The starting design is a 119-residue nanobody against a 2-amino-4-hydroxy-6-hydroxymethyldihydropteridine pyrophosphokinase from an unclassified Candidatus Omnitrophota. It sits across a target helix and the loop that follows it.

Target: MPLVFLGVGSNLGDREARLDEAAERLTATPGIGHLRFSPVYETDPVDASGGKFLNAVWSFETRMRPREVLAVLQTLEVKAGRVRKARNEPRPLDLDLLTYGDAIIREDGLIVPHPRMHERYFVLKPFCDLAPEWIHPELGQTARDLLLKVEGMD

Starting nanobody: EVQLQESGGGLVQAGGSLRLSCAASGRTDRILIMGWFRQAPGKEREFVAEIYPARGSTYYADSVKGRFTISRDNAKNTVYLQMNSLKPEDTAVYYCAAIRAPLGSSQYWGQGTQVTVSS

Computed backbone of the complex, before any changes:
């Protein structure tokens, strides 16, 4: 079964409760197994709007296709109170599909590996808590190597 | 804050059966996953089986599929591992494990129970 990694974030309301509720819903979702959770990190927002984020990386195995996984994530975001507004509102829950096995997918609304995951400390740090030896299929580097580059260790 | 206590280990002949139990105590609300791992002498701890209390789904390592069954008592925070058709290769210390919300917590482990399968 393909191993999937998710980026998880929240910067609105009771952020811990949003993450916990999403995890509970995910454990109740058919077709998801071997679910693992990284430690949670508090980080500054990327564009400096809104409050600080809680960020984590989660992983699971599934036979669902990538678009079916994406649909599950979108449903979980809606259940956590995501609303469609004209303004850039802070979100109670963000779930980003980071990887789907070793696949490289470039389709409308579905890009894996996530195009910016290798640039983001708030993704790479918790990713390395789960899978430091994971190899990015396009870049050929481990998650640990990518983290070191972002930290400026090169 | 979650204490896990395994029981039911012992010595059994190849082809035999054992049933392991794991009772959870302490802060047992919001347990998301419970399961079993094992560690043979000189080897790394390996996944055996897990159960998701919210829907009762189960997952198994390939090496035990069809021989082992994980189950949970819905009224208790207790999981069981029914081990049938035991082989000498199943000899290990078996550990219960749990993950609970809030997610900031580490995975919880029991102290382990020895299973020995003689030929």
């Amino acid at each position: 079964m393909p191993l999937v990694f998710l980026g998880v974030g929240s910067n609105l309301g009771d952020r811990e409760a949003r993450l916990d509720e999403a995890a509970e819903r995910l454990t109740a979702t058919p077709g998801i197994g071997h679910l693992r959770f990284s430690p949670v990190y508090e980080t500054d927002p990327v564009d400096a709007s809104g409050g600080k984020f809680l960020n984590a990386v989660w992983s699971f195995e599934t036979r669902m296709r990538p678009r079916e996984v994406l649909a599950v994530l979108q449903t979980l975001e809606v259940k956590a109170g995501r609303v469609r507004k004209a303004r850039n509102e802070p979100r109670p829950l963000d779930l980003d599909l980071l990887t789907y096995g070793d696949a490289i997918i470039r389709e409308d609304g579905l890009i894996v590996p996530h195009p910016r995951m290798h640039e983001r400390y708030f993704v790479l740090k918790p990713f390395c808590d789960l899978a430091p030896e994971w190899i990015h299929p396009e870049l050929g580097q481990t998650a640990r190597d990518l983290l070191l580059k972002v930290e400026g260790m090169d | 804050e979650v204490q896990l206590q395994e029981s039911g280990g012992g010595l059994v002949q190849a082809g035999g059966s054992l049933r392991l139990s794991c009772a959870a105590s302490g802060r047992t609300d919001r347990i998301l996953i419970m399961g079993w791992f094992r560690q043979a002498p000189g080897k790394e701890r390996e996944f055996v089986a897990e159960i998701y209390p919210a829907r009762g789904s189960t997952y198994y390592a390939d090496s035990v599929k069809g021989r082992f069954t994980i189950s949970r008592d819905n009224a208790k925070n207790t999981v069981y591992l029914q081990m049938n058709s035991l082989k000498p290769e199943d000899t290990a210390v078996y550990y219960c494990a749990a993950i609970r919300a809030p997610l900031g917590s580490s995975q919880y482990w029991g102290q382990g129970t020895q299973v020995t399968v003689s030929s």

Numbering is sequential along each chain, with no antibody scheme. The binder's CDR1 meets target Glu24, Leu35 and Phe37, CDR2 follows the stretch from Thr27 to Arg36, and CDR3 reaches Asp20, Ala23, Phe37 and Trp58. All structures and binding changes here are computed predictions, not measurements. Swaps are always in the binder, and each variant is built on and compared with the best design so far, the reference.

The first swap is Leu32→Val, at a CDR1 leucine resting on target Glu24 and Phe37. With it, the binder is predicted to bind less avidly. Valine touches target Thr27 instead, so in this pose the shorter side chain probably cannot reach the old partners.

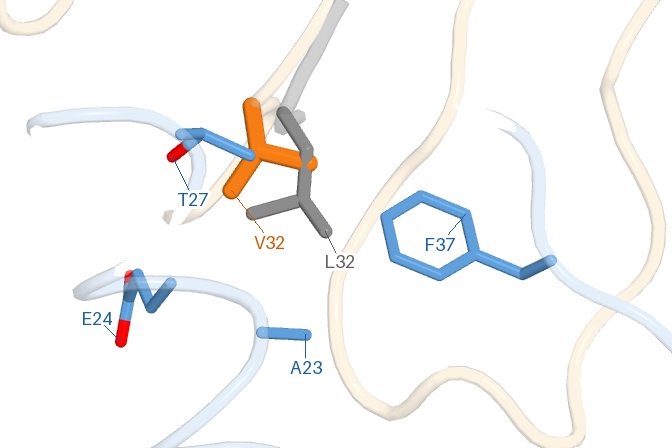
Leu32→Val near target Glu24, Thr27 and Phe37, with the old side chain gray, the new one orange and target residues blue. Dashes in these pictures mark polar contacts in a single prediction; only those that persist from model to model count as bonds in the text.

Tyr52→Gln/Ile99→Glu changes a tyrosine that lies against target Thr27 and Leu35 and hydrogen-bonds to the His34 and Leu35 backbone, plus an isoleucine on Phe37. Introduced into the reference, the pair produces a large loss in predicted binding. Gln52 keeps Thr27 and bonds to the target's Ile32 backbone but gives up Leu35, while Glu99 puts a charge against Phe37. Either could hurt by spoiling a nonpolar contact.

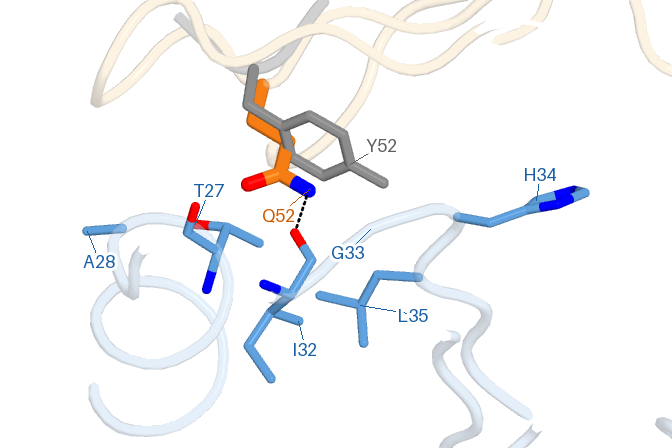
Tyr52→Gln beside target Thr27, Ile32, His34 and Leu35.

In Glu50→Tyr/Arg55→Asp, the outgoing glutamate pairs with target Arg36 and bonds to the His34 backbone, and the arginine lies along Ala28, Thr29 and Pro30. Basically, this pushes predicted binding far downward. No reliable pose emerges, so blaming the missing salt bridge is only a guess.

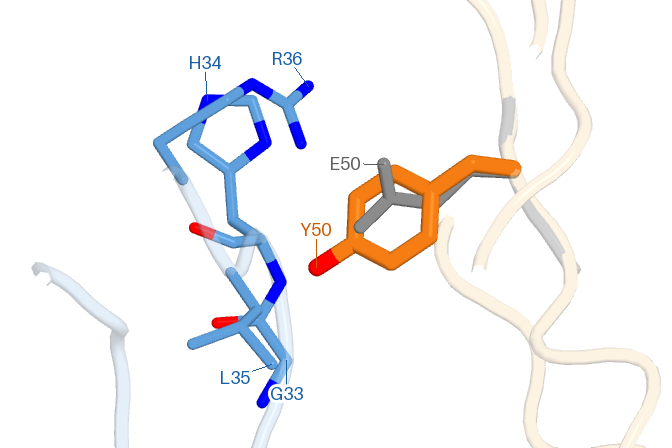
Glu50→Tyr, laid onto the reference pose, near target His34 and Arg36.

Arg30→Pro/Arg55→Gly replaces that same Arg55 and a CDR1 arginine salt-bridged to target Glu24. The combination is predicted to disfavor complex formation. Neither new residue holds a lasting contact, which suggests that at least one arginine does useful work, though proline and glycine could also alter the loops.

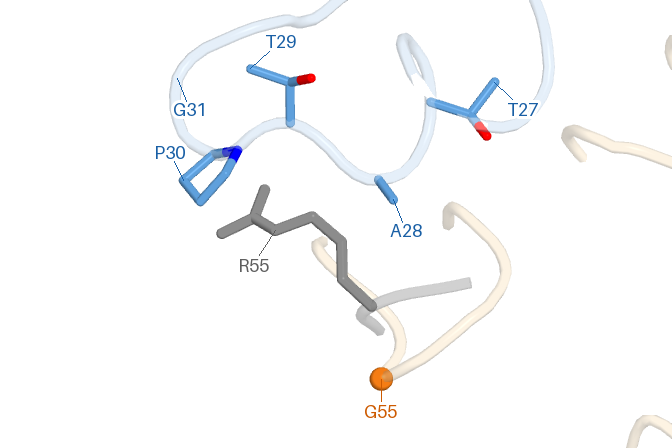
Arg55→Gly alongside target Ala28, Thr29 and Pro30.

Leu32→Val/Pro102→Ala takes the leucine on target Glu24 and Phe37 together with a CDR3 proline that only grazes Asp20. With both swaps, the binder is expected to bind more avidly, and this becomes the reference. The pose shifts: Val32 nestles against Ala23, Glu24 and Phe37, while Ala102 touches Glu16 and makes a backbone hydrogen bond to Asp20. Since valine alone fares worse, the swap at 102 makes the difference here, plausibly because alanine has the backbone NH that proline lacks.

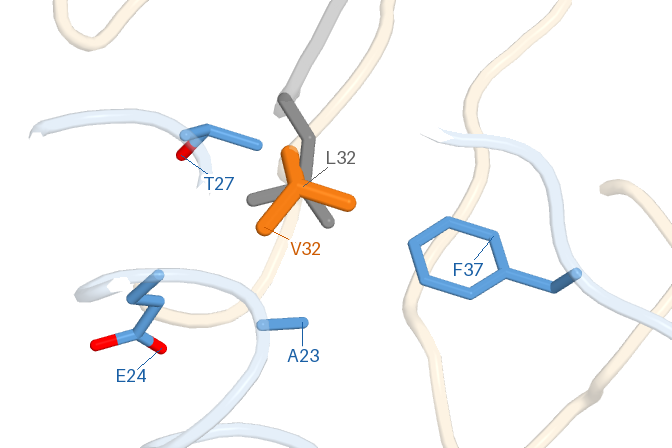
Leu32→Val among target Ala23, Glu24, Thr27 and Phe37.

Next is Tyr52→Leu. The tyrosine now contacts target Thr27, His34 and Leu35, with hydrogen bonds to Arg36 and the Leu35 backbone. Introduced into the reference, leucine produces a large loss in computed binding. It retains only Thr27, and with these CDR2 neighbors, apparently nothing makes up for the lost bonds.

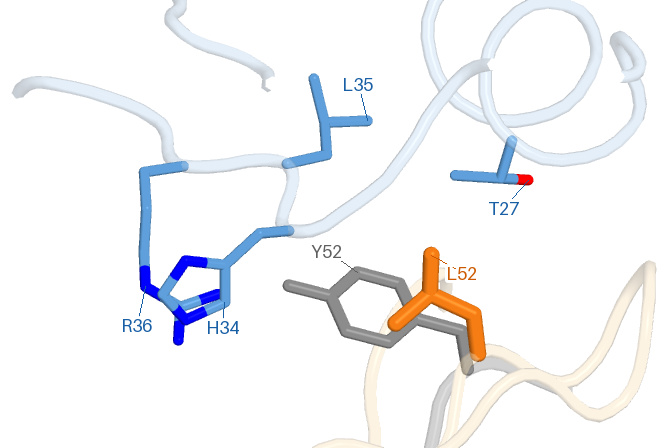
Tyr52→Leu with target Thr27, His34, Leu35 and Arg36.

Ala101→Leu/Ala102→Arg changes two alanines whose backbones bond to target Asp20, the first also touching Phe37 and Trp58, the second Glu16. Basically, the pair pushes modelled binding sharply downward. The binder moves and both bonds disappear. Leu101 ends up on Ala23, Glu24 and Phe37, perhaps because it cannot fit where alanine does.

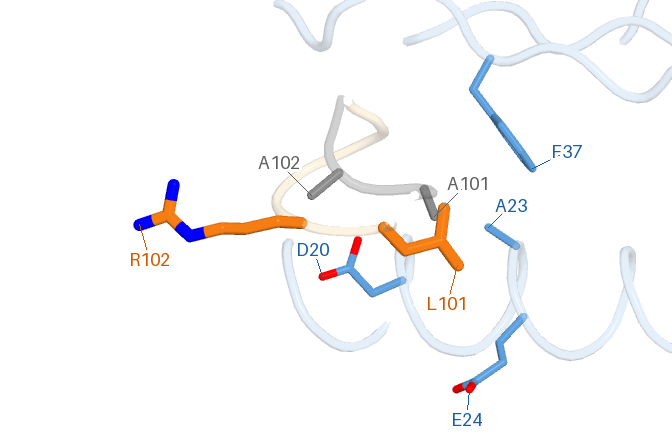
Ala101→Leu/Ala102→Arg near target Asp20, Ala23, Glu24 and Phe37, with the old binder laid onto the new pose.

Arg30→Ser/Ala101→Val changes the same Ala101 and an arginine that touches target Asp20 and pairs with Glu21 and Glu24. This is predicted to strongly disfavor complex formation. In a shifted pose, Ser30 hardly reaches Glu24, and Val101 rests on Asp20 and Ala23 without the backbone bond. Lost charge pairing and crowding by the branched valine are both plausible causes.

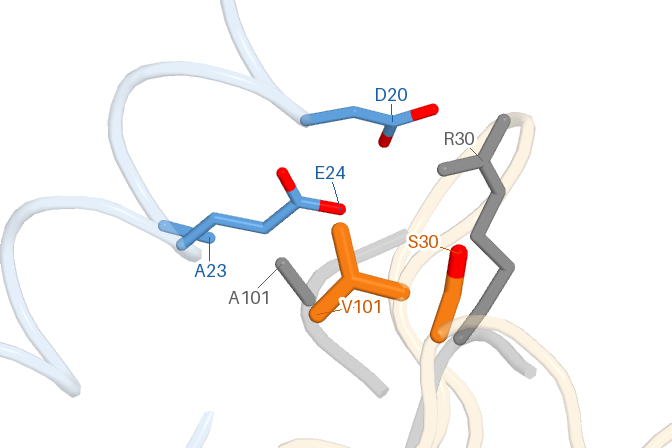
Arg30→Ser/Ala101→Val near target Asp20, Ala23 and Glu24, with the old binder laid onto the new pose.

Ile99→Ala trims a CDR3 side chain that leans on target Phe37. With it, the binder is predicted to bind more avidly, and the swap is carried forward. Ala99 scarcely meets Phe37, but binder Ile33 gains target Leu35, Ala101 gains Leu19, and Tyr52 bonds to the His34 backbone. Less bulk may let the neighbors settle, although Arg30 loses its salt bridges to Glu21 and Glu24.

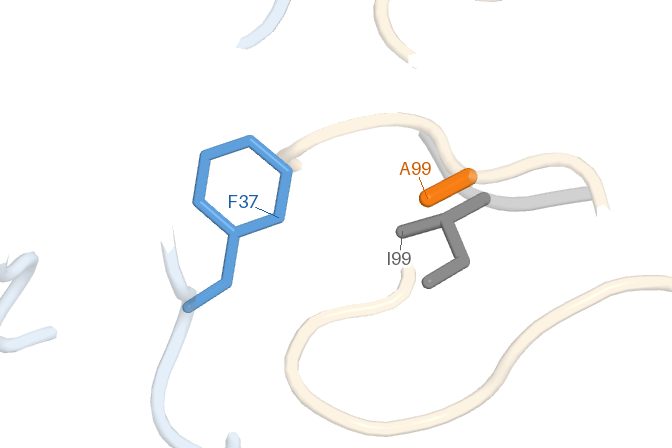
Ile99→Ala next to target Phe37.

In Tyr52→Leu/Arg55→Asn, the tyrosine starts on target Thr27, Gly33 and Leu35, bonded to the His34 and Leu35 backbone, and the arginine on Ala28 and Pro30. Introduced into the reference, the pair produces a gain in predicted binding, and both are kept. Leu52 preserves the tyrosine's packing, while Asn55 hydrogen-bonds to the backbone of target Thr27, Thr29 and Ile32. A short amide suits the exposed backbone at a helix end and may supply the anchoring that leucine lacked earlier. Ala99 is also new since that attempt, so asparagine cannot take sole credit.

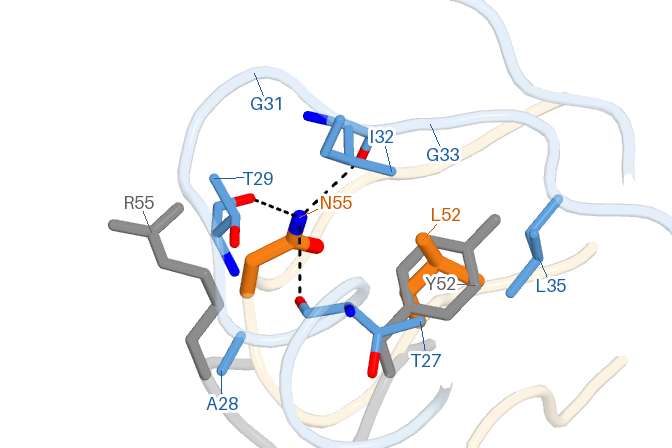
Tyr52→Leu/Arg55→Asn against target Thr27, Thr29, Ile32, Gly33 and Leu35.

Ala54→Tyr/Gly104→Arg replaces an alanine on target Thr27 and Ala28 and a glycine that skims Phe37 through Val40. Basically, this sends predicted binding far downward. The complex has no dependable pose to inspect, though either site may simply lack room.

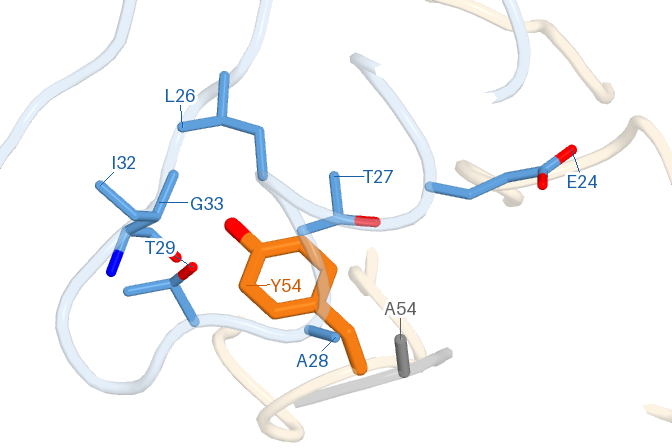
Ala54→Tyr, laid onto the reference pose, near target Thr27 and Ala28.

For Ala101→Phe/Ser105→Tyr, the alanine sits among target Leu19, Phe37 and Trp58 and bonds to Asp20, while the serine touches Pro39 and bonds backbone to backbone with Ser38. The swaps are expected to strongly disfavor complex formation. The binder cannot be placed with confidence, but crowding would fit the other variants that enlarge position 101.

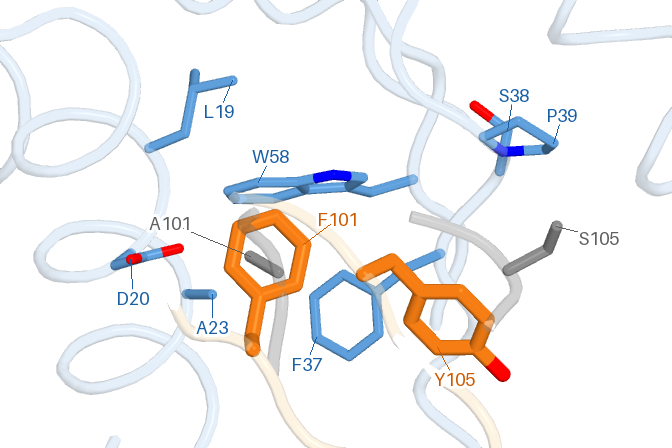
Ala101→Phe/Ser105→Tyr with target Leu19, Asp20, Phe37, Ser38, Pro39 and Trp58.

Tyr59→Trp changes a CDR2 ring lying against target His34. With it, the binder is predicted to bind about as before, so the reference stays. Tryptophan touches the same histidine, and its extra surface seems to add little.

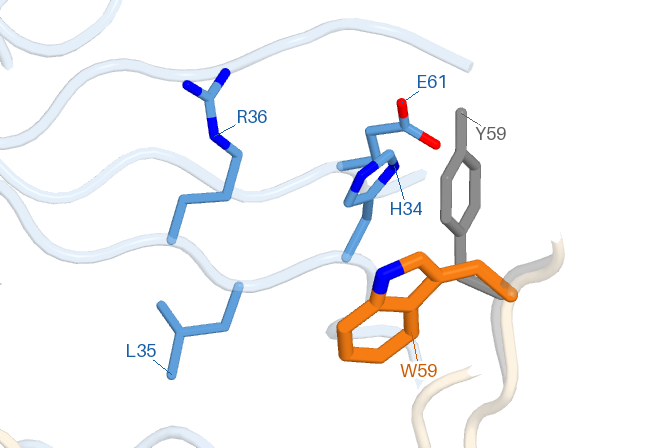
Tyr59→Trp near target His34, Arg36 and Glu61.

Glu50→Tyr/Leu52→Phe replaces the partner of target Arg36 and the leucine on Thr27, Gly33 and Leu35. In the reference, these produce a large loss in modelled binding. Tyr50 rests on His34 with no salt bridge, and Phe52 loses Gly33. Both variants carrying Tyr50 fare badly, which points to the charge, though neither isolates it.

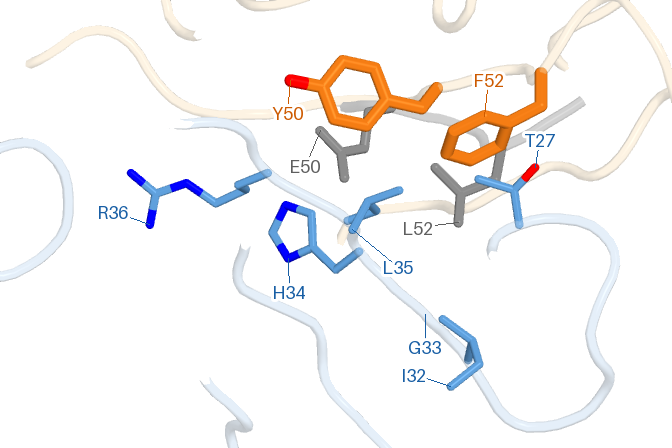
Glu50→Tyr/Leu52→Phe facing target Thr27, Gly33, His34, Leu35 and Arg36.

Ser57→Asn alters a serine that just brushes target Ile32, Gly33 and His34. Basically, it moves predicted binding nowhere and is not kept. Asparagine adds hydrogen bonds to the target backbone at Pro30 and Ile32, but these may only replace bonds to water.

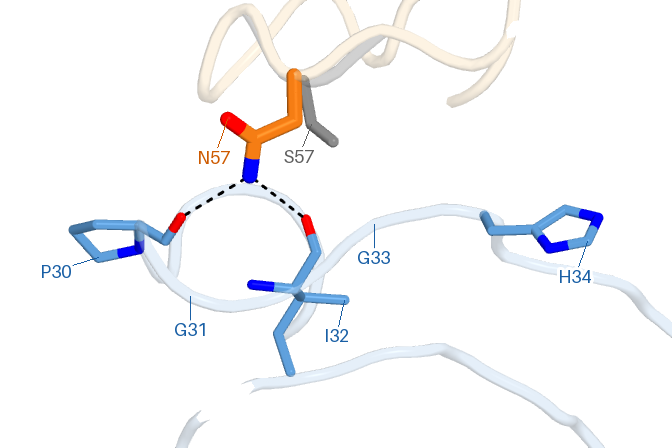
Ser57→Asn along target Pro30 through His34.

Ser57→Thr/Ser105→Thr changes that serine and the one on target Ser38 and Pro39. The prediction leaves complex formation essentially unaffected, and the reference stands. Thr57 gains contacts with target Gly31 and Ile32, while Thr105 stays against Ser38 and Pro39 without the backbone bond. The effects could cancel, or both could be small.

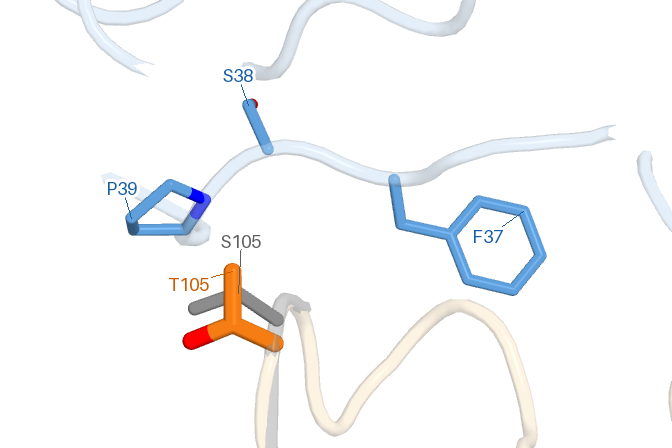
Ser105→Thr beside target Phe37, Ser38 and Pro39.

Leu52→Tyr/Ser105→Thr combines the same CDR3 swap with a change to the leucine on target Thr27, Gly33 and Leu35. With these, the binder is predicted to bind less avidly. Tyrosine bonds to Arg36 and the Leu35 backbone, but binder Ile33 loses Leu35 and Phe37, and Thr105 again lacks the Ser38 bond. Those losses may outweigh the restored bonds.

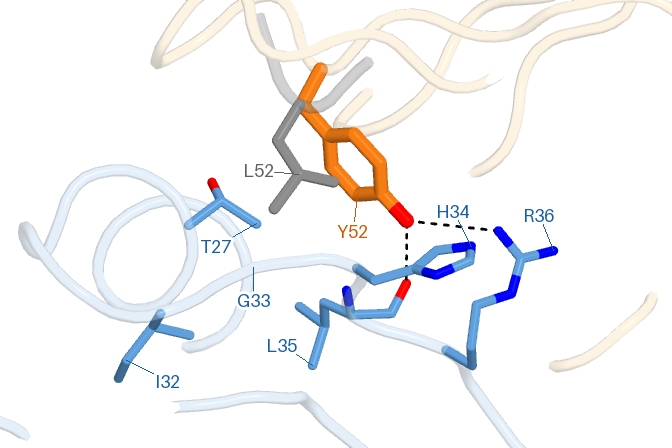
Leu52→Tyr with target Thr27, His34, Leu35 and Arg36.

Val32→Trp/Ser105→Arg replaces the valine among target Ala23, Glu24 and Phe37 and the serine bonded to Ser38. Introduced into the reference, the pair produces a large loss in expected binding. No trustworthy pose explains it, though tryptophan may be too big for the valine's niche.

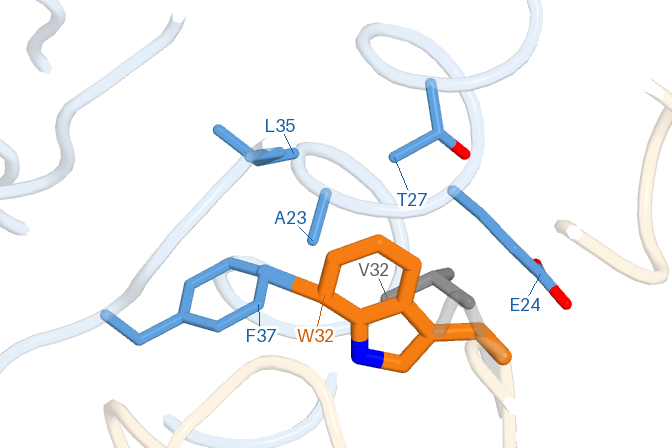
Val32→Trp near target Ala23, Glu24 and Phe37.

The best design overall carries Leu32→Val/Tyr52→Leu/Arg55→Asn/Ile99→Ala/Pro102→Ala. It has a confidently modelled interface and is predicted to bind far better than the start.

Its sequence: EVQLQESGGGLVQAGGSLRLSCAASGRTDRIVIMGWFRQAPGKEREFVAEILPANGSTYYADSVKGRFTISRDNAKNTVYLQMNSLKPEDTAVYYCAAARAALGSSQYWGQGTQVTVSS

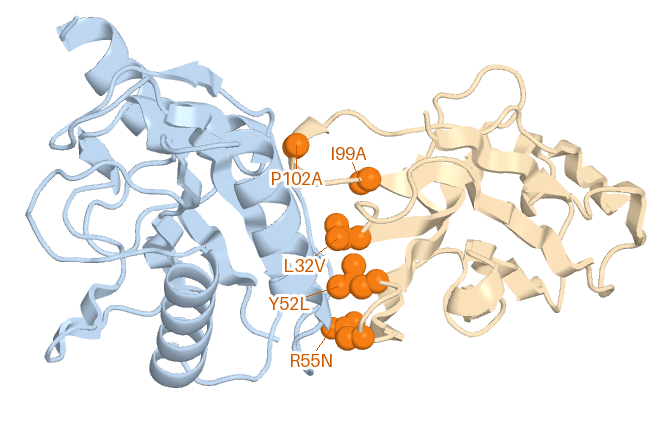
The whole final complex, with the target pale blue, the binder pale orange and side chains that differ from the start as orange spheres.

Against this target, the predictions favor small residues in the binder's CDR3: alanine at 99, and alanines at 101 and 102 whose backbones can reach target Asp20, with Ser105 bonding to Ser38. They favor modest nonpolar side chains at binder positions 32, 33 and 52 to cover target Ala23, Thr27, Leu35 and Phe37, and asparagine at 55 for the backbone at the helix end. Context matters, since Val32 comes out ahead only with Ala102, and Leu52 only with Asn55 and Ala99 present.

The favored design also keeps complementary charges, with binder Arg30 and Arg100 facing the acidic helix and Glu50 facing target Arg36. Positions 57 and 59 tolerate the similar residues tried, with no predicted gain. Judging from paired swaps, the things to avoid are stripping the charges at 30 and 50, enlarging Ala101, and putting bulky side chains at 32, 54, 102, 104 or 105.